Student: The site on the Arf-GAP domain of Schizosaccharomyces pombe UBA domain-containing protein 3 mixes arginines and small polar residues with leucines and prolines. How can an antibody Fv satisfy both kinds of chemistry?

The target is: ETAIRELVQSVSGNNLCADCSTRGVQWASWNLGIFLCLRCATIHRKLGTHVSKVKSISLDEWSNDQIEKMKHWGNINANRYWNPNPLSHPLPTNALSDEHVMEKYIRDKYERKLFLDENHSTN

The starting Fv is: VH: QVQLVQSGAEVKKPGASVKVSCKASGYIGQYDLFNWVRQAPGQGLEWMGDINFPYGAIQYDKKFQGRVTMTRDTSISTAYMELSRLRSDDTAVYYCARLILPVKPEERKEVWGQGTTVTVSS VL: DIQMTQSPSFLSASVGDRVTITCRASQGISKFLAWYQQKPEKAPKRLIYAASYLESGVPSRFSGSGSGTEFTLTISSLQPEDFATYYCQQDNTDPITFGQGTKLEIK

Here is the predicted structure of the unmutated complex.
């Protein structure tokens, strides 16, 4: 818990939601190694635990393996993997005001894996 | 090393608009937020908003919502801030800045533009 | 919005002095607090991030502490080049807000 809060507070990119860049991240997807705002965390829960395993930073207990996963990834490193070409896959203009747009973006990113590097997608 | 170079000083009349540019030299990372911060003469710093340069996410301070537009042109590595319906109290130095935290302790990712003086007078 | 209040607004001190500037947030901001130095006609320069982490290239005489609503910037032995205005800044919650500034004069 304390270790996870330190990662959010002191590591570049972790204080901004991995998917929408909103400040105020209090959630995480521990299998993906990303920190999320409430709205994006809610969408991640809809994807199912086979894609994204959501936990509260403050309310849930964290195992050492989960903490090490978050240290290894973090938002910047995770986004280098999940959206390596962000100029090709920008956040849609109205994603913050339209939940369906944001949900489609998140599903395209993690469920459908449409933003991965071309070589990764051919595996 | 990234440098931010802003457009030159502007003198405007009340009611006009101003568009300040901020051109980045060097690498722009995935989480490079371009912040716009202004400072009126003899006053403190006032954040206006930011834009995530590669992803396009925008946040405005609600004090400026409806008057400010932040955009970017990724082909020339340039961010823009446009403020409309100018008033005399919009007279300030306008800065663009990348304020992200370092990934490694020895890095310094913070960089500011040189500032753009906008004077609004009748 | 989270209001940041600095104390004192104005401070005069001698070379070699230990100087402390405080910053109070109107709501808890955990450790999402930075300290900036600004010299006349220059852009601000970040000294401290995450309340206590020293930015690369900043002299070790600068330090920061605090969490929640109260924070301090300390200069352990004041140097002539430390004449400047100092600002605290929170980035816990949008909008980003700055303190009103503390002008430090060197006697």
């Amino acid at each position: 818990e304390t270790a996870i809060r330190e990662l959010v507070q002191s590591v570049s990119g972790n204080n901004l939601c991995a998917d929408c860049s909103t400040r105020g991240v209090q959630w995480a997807s521990w299998n993906l190694g990303i920190f999320l705002c409430l709205r994006c965390a809610t969408i991640h829960r809809k994807l199912g635990t086979h894609v994204s395993k959501v936990k509260s930073i403050s309310l849930d207990e964290w195992s050492n393996d989960q903490i090490e996963k978050m240290k290894h990834w973090g938002n910047i490193n995770a986004n280098r993997y999940w959206n390596p070409n962000p100029l090709s896959h920008p956040l849609p203009t109205n994603a913050l005001s339209d939940e369906h747009v944001m949900e489609k973006y998140i599903r395209d990113k993690y469920e459908r894996k449409l933003f991965l590097d071309e070589n990764h997608s051919t595996n | 090393q990234v440098q931010l170079v802003q457009s030159g000083a502007e003198v405007k009349k009340p009611g006009a608009s101003v568009k300040v540019s901020c051109k980045a030299s060097g690498y722009i990372g995935q989480y490079d937020l371009f912040n716009w911060v202004r400072q009126a003469p003899g006053q403190g710093l006032e954040w206006m908003g930011d834009i995530n340069f590669p992803y396009g996410a925008i946040q405005y301070d609600k004090k400026f919502q409806g008057r400010v537009t932040m955009t970017r042109d990724t082909s020339i590595s340039t961010a823009y801030m446009e403020l409309s319906r100018l008033r005399s109290d919009d007279t300030a130095v306008y800065y663009c800045a990348r304020l992200i935290l370092p990934v490694k302790p020895e890095e310094r990712k913070e960089v500011w533009g040189q500032g753009t003086t906008v004077t609004v007078s009748s | 919005d989270i209001q940041m209040t600095q104390s004192p607004s104005f401070l005069s001190a001698s070379v070699g002095d230990r100087v402390t500037i405080t910053c109070r947030a109107s709501q808890g901001i955990s450790k999402f607090l930075a300290w900036y130095q600004q010299k006349p006609e220059k852009a601000p320069k970040r000294l401290i991030y995450a309340a206590s982490y020293l930015e690369s290239g900043v002299p070790s005489r600068f330090s920061g502490s605090g969490s929640g609503t109260e924070f301090t910037l300390t200069i352990s032995s004041l140097q002539p080049e430390d004449f400047a205005t100092y600002y605290c800044q929170q980035d816990n919650t949008d909008p980003i807000t700055f303190g009103q500034g503390t002008k430090l004069e060197i006697k």

Tutor: We can compare mutants with the incumbent, the best design so far. All structures and outcomes here are predicted, not measured. H: and L: mark the heavy and light chains, each numbered sequentially, and target residues have no prefix.

Student: Take H:P54V+H:P102Q+L:F32W. H:P54 rests on P86, H:P102 grazes S12, and L:F32 lies against V8, Q9 and N15.

Tutor: The calculation strongly disfavors it. No reliable bound arrangement emerges, so contacts cannot explain the loss, and no single substitution can be blamed.

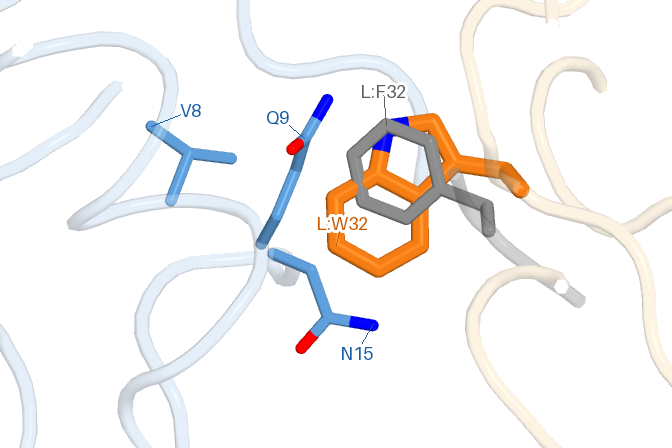
L:F32W is shown near V8, Q9 and N15, with the old side chain gray, the new one orange and target residues blue. The close-ups each come from a single predicted structure, whose polar contacts are dashed; only those that persist from model to model count as bonds in the text.

Student: What about H:Q30E in CDR-H1? The glutamine contacts N79 and R80 and hydrogen-bonds to the backbone of R80 and N83.

Tutor: Predicted affinity increases greatly, making this the incumbent. Yet the glutamate only brushes R80, while H:Y31 trades its G13 contact and N79 hydrogen bond for C17 packing and bonds to S21. Attraction to the positive R80 may help, though the contacts hardly explain so large a gain.

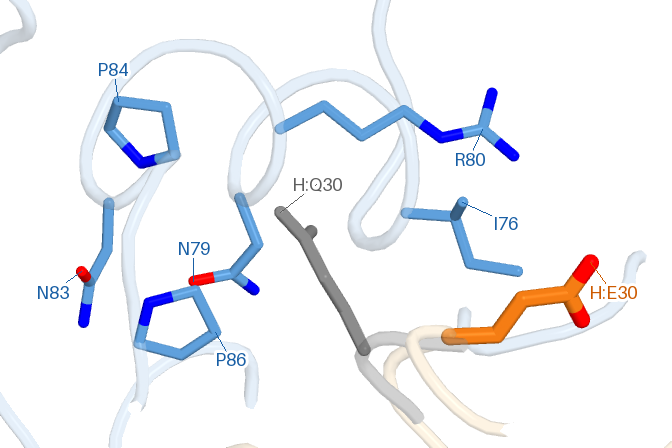
H:Q30E is shown with N79, R80, N83 and P86.

Student: And L:F32T, in CDR-L1? The ring now sits against V8 and Q9.

Tutor: Predicted affinity decreases slightly. Threonine keeps Q9 but loses V8, probably because it is too short to cover as much of that helix.

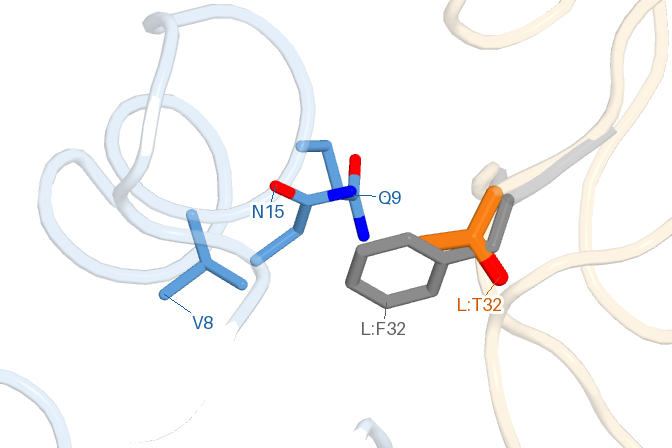
L:F32T is shown beside V8, Q9 and N15.

Student: L:T93 in CDR-L3 only skims R23. What does L:T93I do?

Tutor: The prediction is essentially unchanged, so the incumbent stays. Isoleucine just grazes R23 and G24, suggesting that the added hydrocarbon finds little to bury.

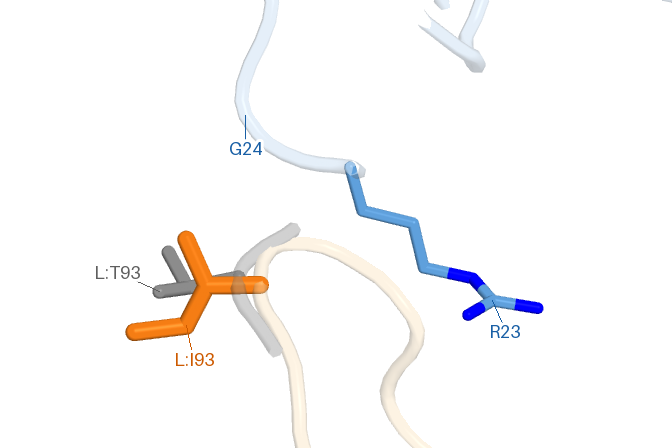
L:T93I is shown with R23 and G24.

Student: H:L33 leans on the target's L16. How does H:L33H fare?

Tutor: It is heavily disfavored by the calculation. Histidine still meets L16, but nearby H:Y31 loses contacts with C17 and A18 and gains G13, N75 and I76. A polar ring is probably a poorer partner than leucine for this nonpolar spot.

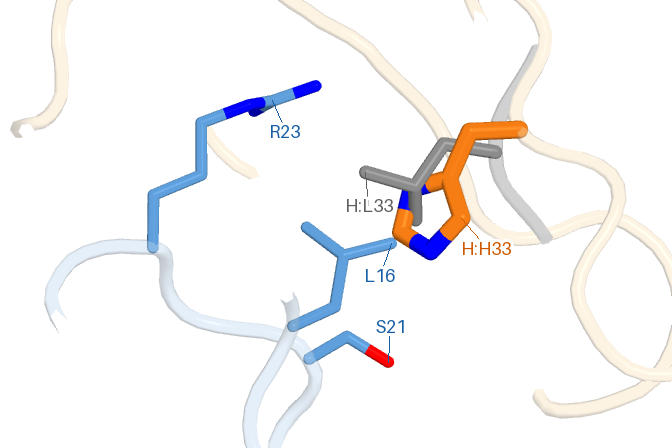
H:L33H is shown among L16, S21 and R23.

Student: What of H:P54A, where the CDR-H2 proline rests on P86?

Tutor: Predicted affinity stays about level, and proline remains. Alanine scarcely reaches P86, so neither that contact nor proline's rigidity seems essential.

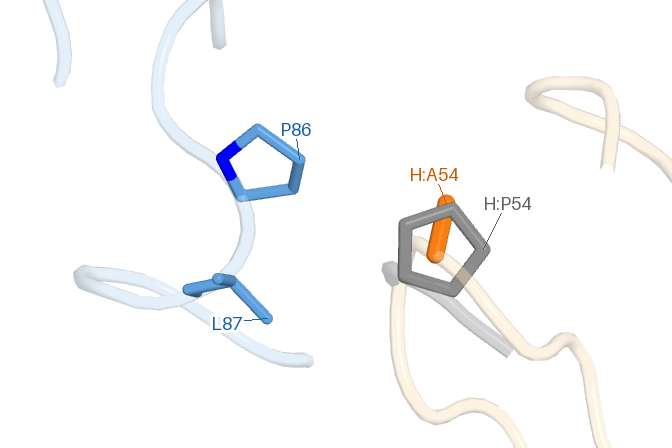
H:P54A is shown near P86 and L87.

Student: Consider H:P54M+L:N92S+L:D94N. Besides the proline on P86, L:N92 shares a backbone hydrogen bond with G24. L:D94 lies against R23, forms a salt bridge with it and bonds to its backbone.

Tutor: The calculation slightly favors it, and all three substitutions enter the incumbent. Methionine contacts P86, and serine keeps the G24 bond, which uses no side-chain atoms. Asparagine stays against R23 and hydrogen-bonds to T22 and R23, perhaps compensating for the lost salt bridge. The credit cannot be divided among them.

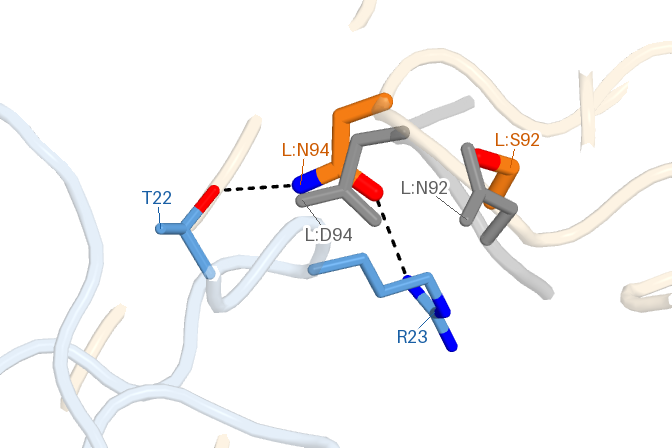
L:D94N and L:N92S are shown with T22 and R23.

Student: H:Y31 now touches G13, L16, N75 and I76, with hydrogen bonds to N79 and the A18 backbone. What happens with H:Y31I?

Tutor: Predicted affinity increases, and this mutant becomes the incumbent. Isoleucine keeps G13, L16 and I76 without either hydrogen bond. Elsewhere, H:Y60 gains L96 and L:F32 regains N15. A compact nonpolar side chain seems to suit this patch, where tyrosine's bonds may barely repay the cost of shedding water.

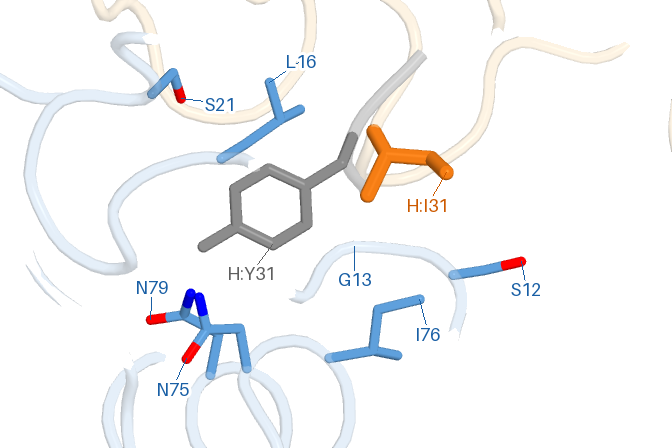
H:Y31I is shown with G13, L16, N75, I76 and N79.

Student: With L:T93 now against G24, how about L:T93V?

Tutor: The calculation is indifferent, so threonine stays. The similarly shaped valine lightly touches R23 and G24, which suggests that the hydroxyl contributes little.

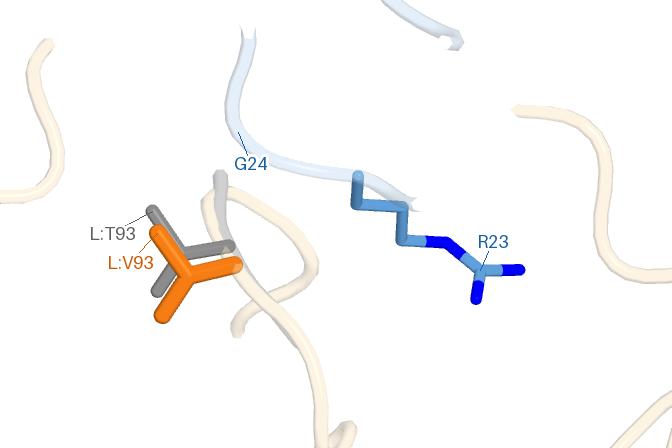
L:T93V is shown beside R23 and G24.

Student: H:Y55 lies against N79, N83 and P86, and its backbone bonds to that of L91. What does H:Y55H give?

Tutor: A decrease in predicted affinity. Histidine keeps the backbone bond but settles against C20, P90 and L91 and hydrogen-bonds to S21. These contacts apparently do not replace those of the larger ring.

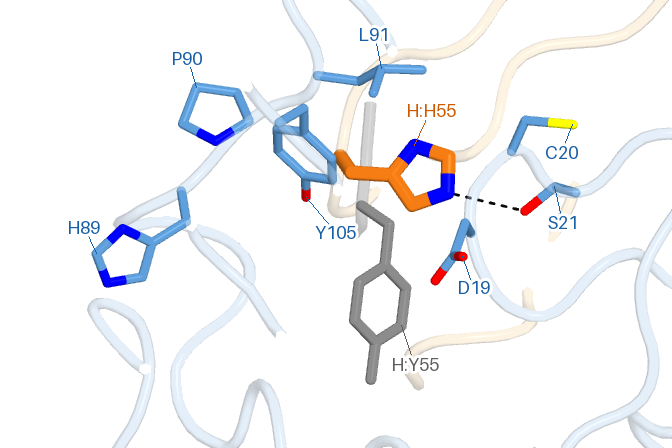
H:Y55H is shown among C20, S21, P90 and L91.

Student: And L:T93G, at the threonine touching G24?

Tutor: Predicted affinity hardly moves, and the incumbent stands. Glycine has only glancing contact with R23 and G24, and H:I31 loses G13 and L16 without an evident penalty. The side chain at L:93 appears to matter little.

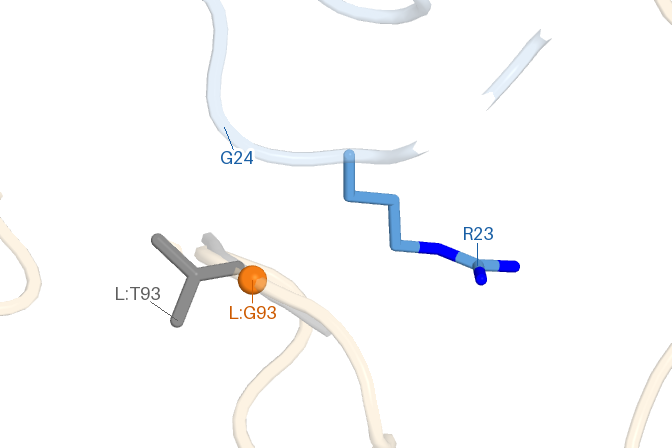
L:T93G is shown near R23 and G24.

Student: How does H:Y55E compare, replacing the ring that covers N79, N83 and P86?

Tutor: Predicted affinity decreases sharply. Glutamate retains only the L91 backbone bond, and H:I31 loses G13, L16 and I76. The likely cost is giving up aromatic packing for a charge with no partner.

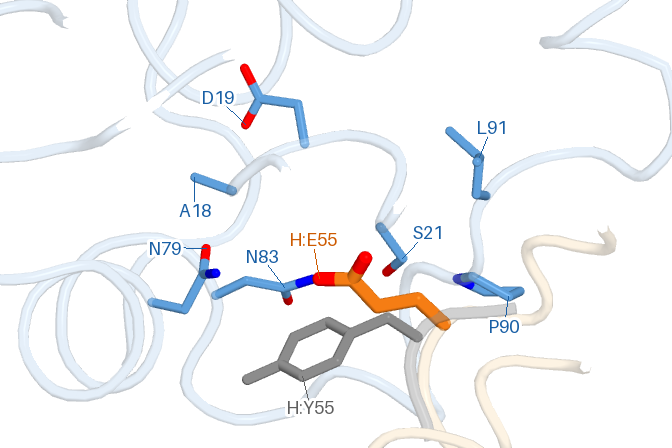
H:Y55E is shown with N79, N83, P90 and L91.

Student: Take H:I31Y+H:L33V+L:T93V. H:I31 contacts G13, L16 and I76, H:L33 contacts L16, and L:T93 contacts G24.

Tutor: It is disfavored by the calculation. Tyrosine touches G13, L16, A18 and N79 and bonds to N79 and the A18 backbone, but misses I76. H:V33 keeps L16, and L:V93 skims R23 and G24. Since L:T93V alone is neutral and H:Y31I alone is favored, the restored tyrosine is a reasonable suspect, though shortening H:L33 may contribute.

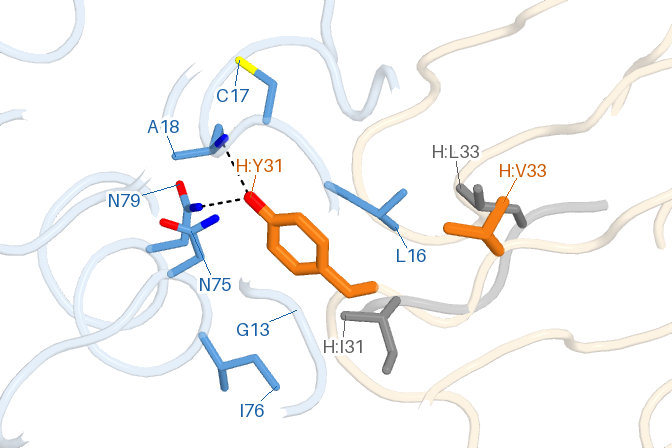
H:I31Y and H:L33V are shown with G13, L16, A18, I76 and N79.

Student: What about H:I31Y+H:P105I+H:R108E? The isoleucine has those same three partners, while the two CDR-H3 residues make no lasting target contact.

Tutor: Predicted affinity decreases. Tyrosine touches G13 and L16 and bonds to N79 and the backbone of C17 and A18, again without I76. Neither new CDR-H3 residue engages the target steadily. This fits a preference for isoleucine at H:31, although an effect on CDR-H3 shape cannot be excluded.

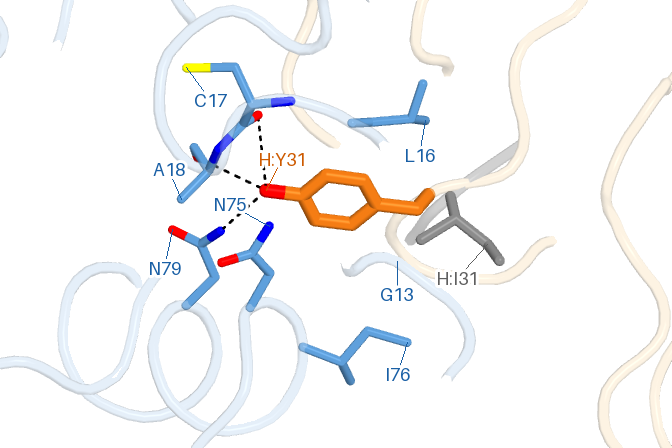
H:I31Y is shown with G13, L16, C17, A18, I76 and N79.

Student: Which design comes out best overall?

Tutor: The one carrying H:Q30E+H:Y31I+H:P54M+L:N92S+L:D94N. The calculation strongly favors it over the start and models its interface with confidence.

Its sequence is: VH: QVQLVQSGAEVKKPGASVKVSCKASGYIGEIDLFNWVRQAPGQGLEWMGDINFMYGAIQYDKKFQGRVTMTRDTSISTAYMELSRLRSDDTAVYYCARLILPVKPEERKEVWGQGTTVTVSS VL: DIQMTQSPSFLSASVGDRVTITCRASQGISKFLAWYQQKPEKAPKRLIYAASYLESGVPSRFSGSGSGTEFTLTISSLQPEDFATYYCQQDSTNPITFGQGTKLEIK

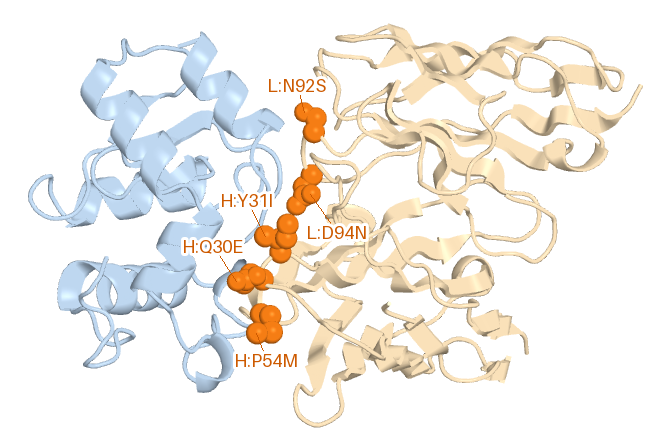
The whole final complex is shown with the target pale blue, the binder pale orange and the side chains that differ from the start as orange spheres.

Student: So what does this target want from a binder?

Tutor: In CDR-H1, the predictions favor glutamate at H:30, which forms a salt bridge with R80 in the final model, and aliphatic side chains around L16: isoleucine at H:31 and leucine at H:33. They favor tyrosine at H:55 against N79, N83 and P86, and mildly prefer phenylalanine to threonine at L:32 beside Q9.

R23 is held by a salt bridge from H:D50, hydrogen bonds from H:N35 and L:N94, and packing from L:I96, though none of these is varied alone. L:93 tolerates several side chains, and H:54 accepts alanine or, in combination, methionine.

The predictions argue against histidine at H:33, histidine or especially glutamate at H:55, and a return to tyrosine at H:31. At those positions, they appear to reward well-matched packing over extra polar groups.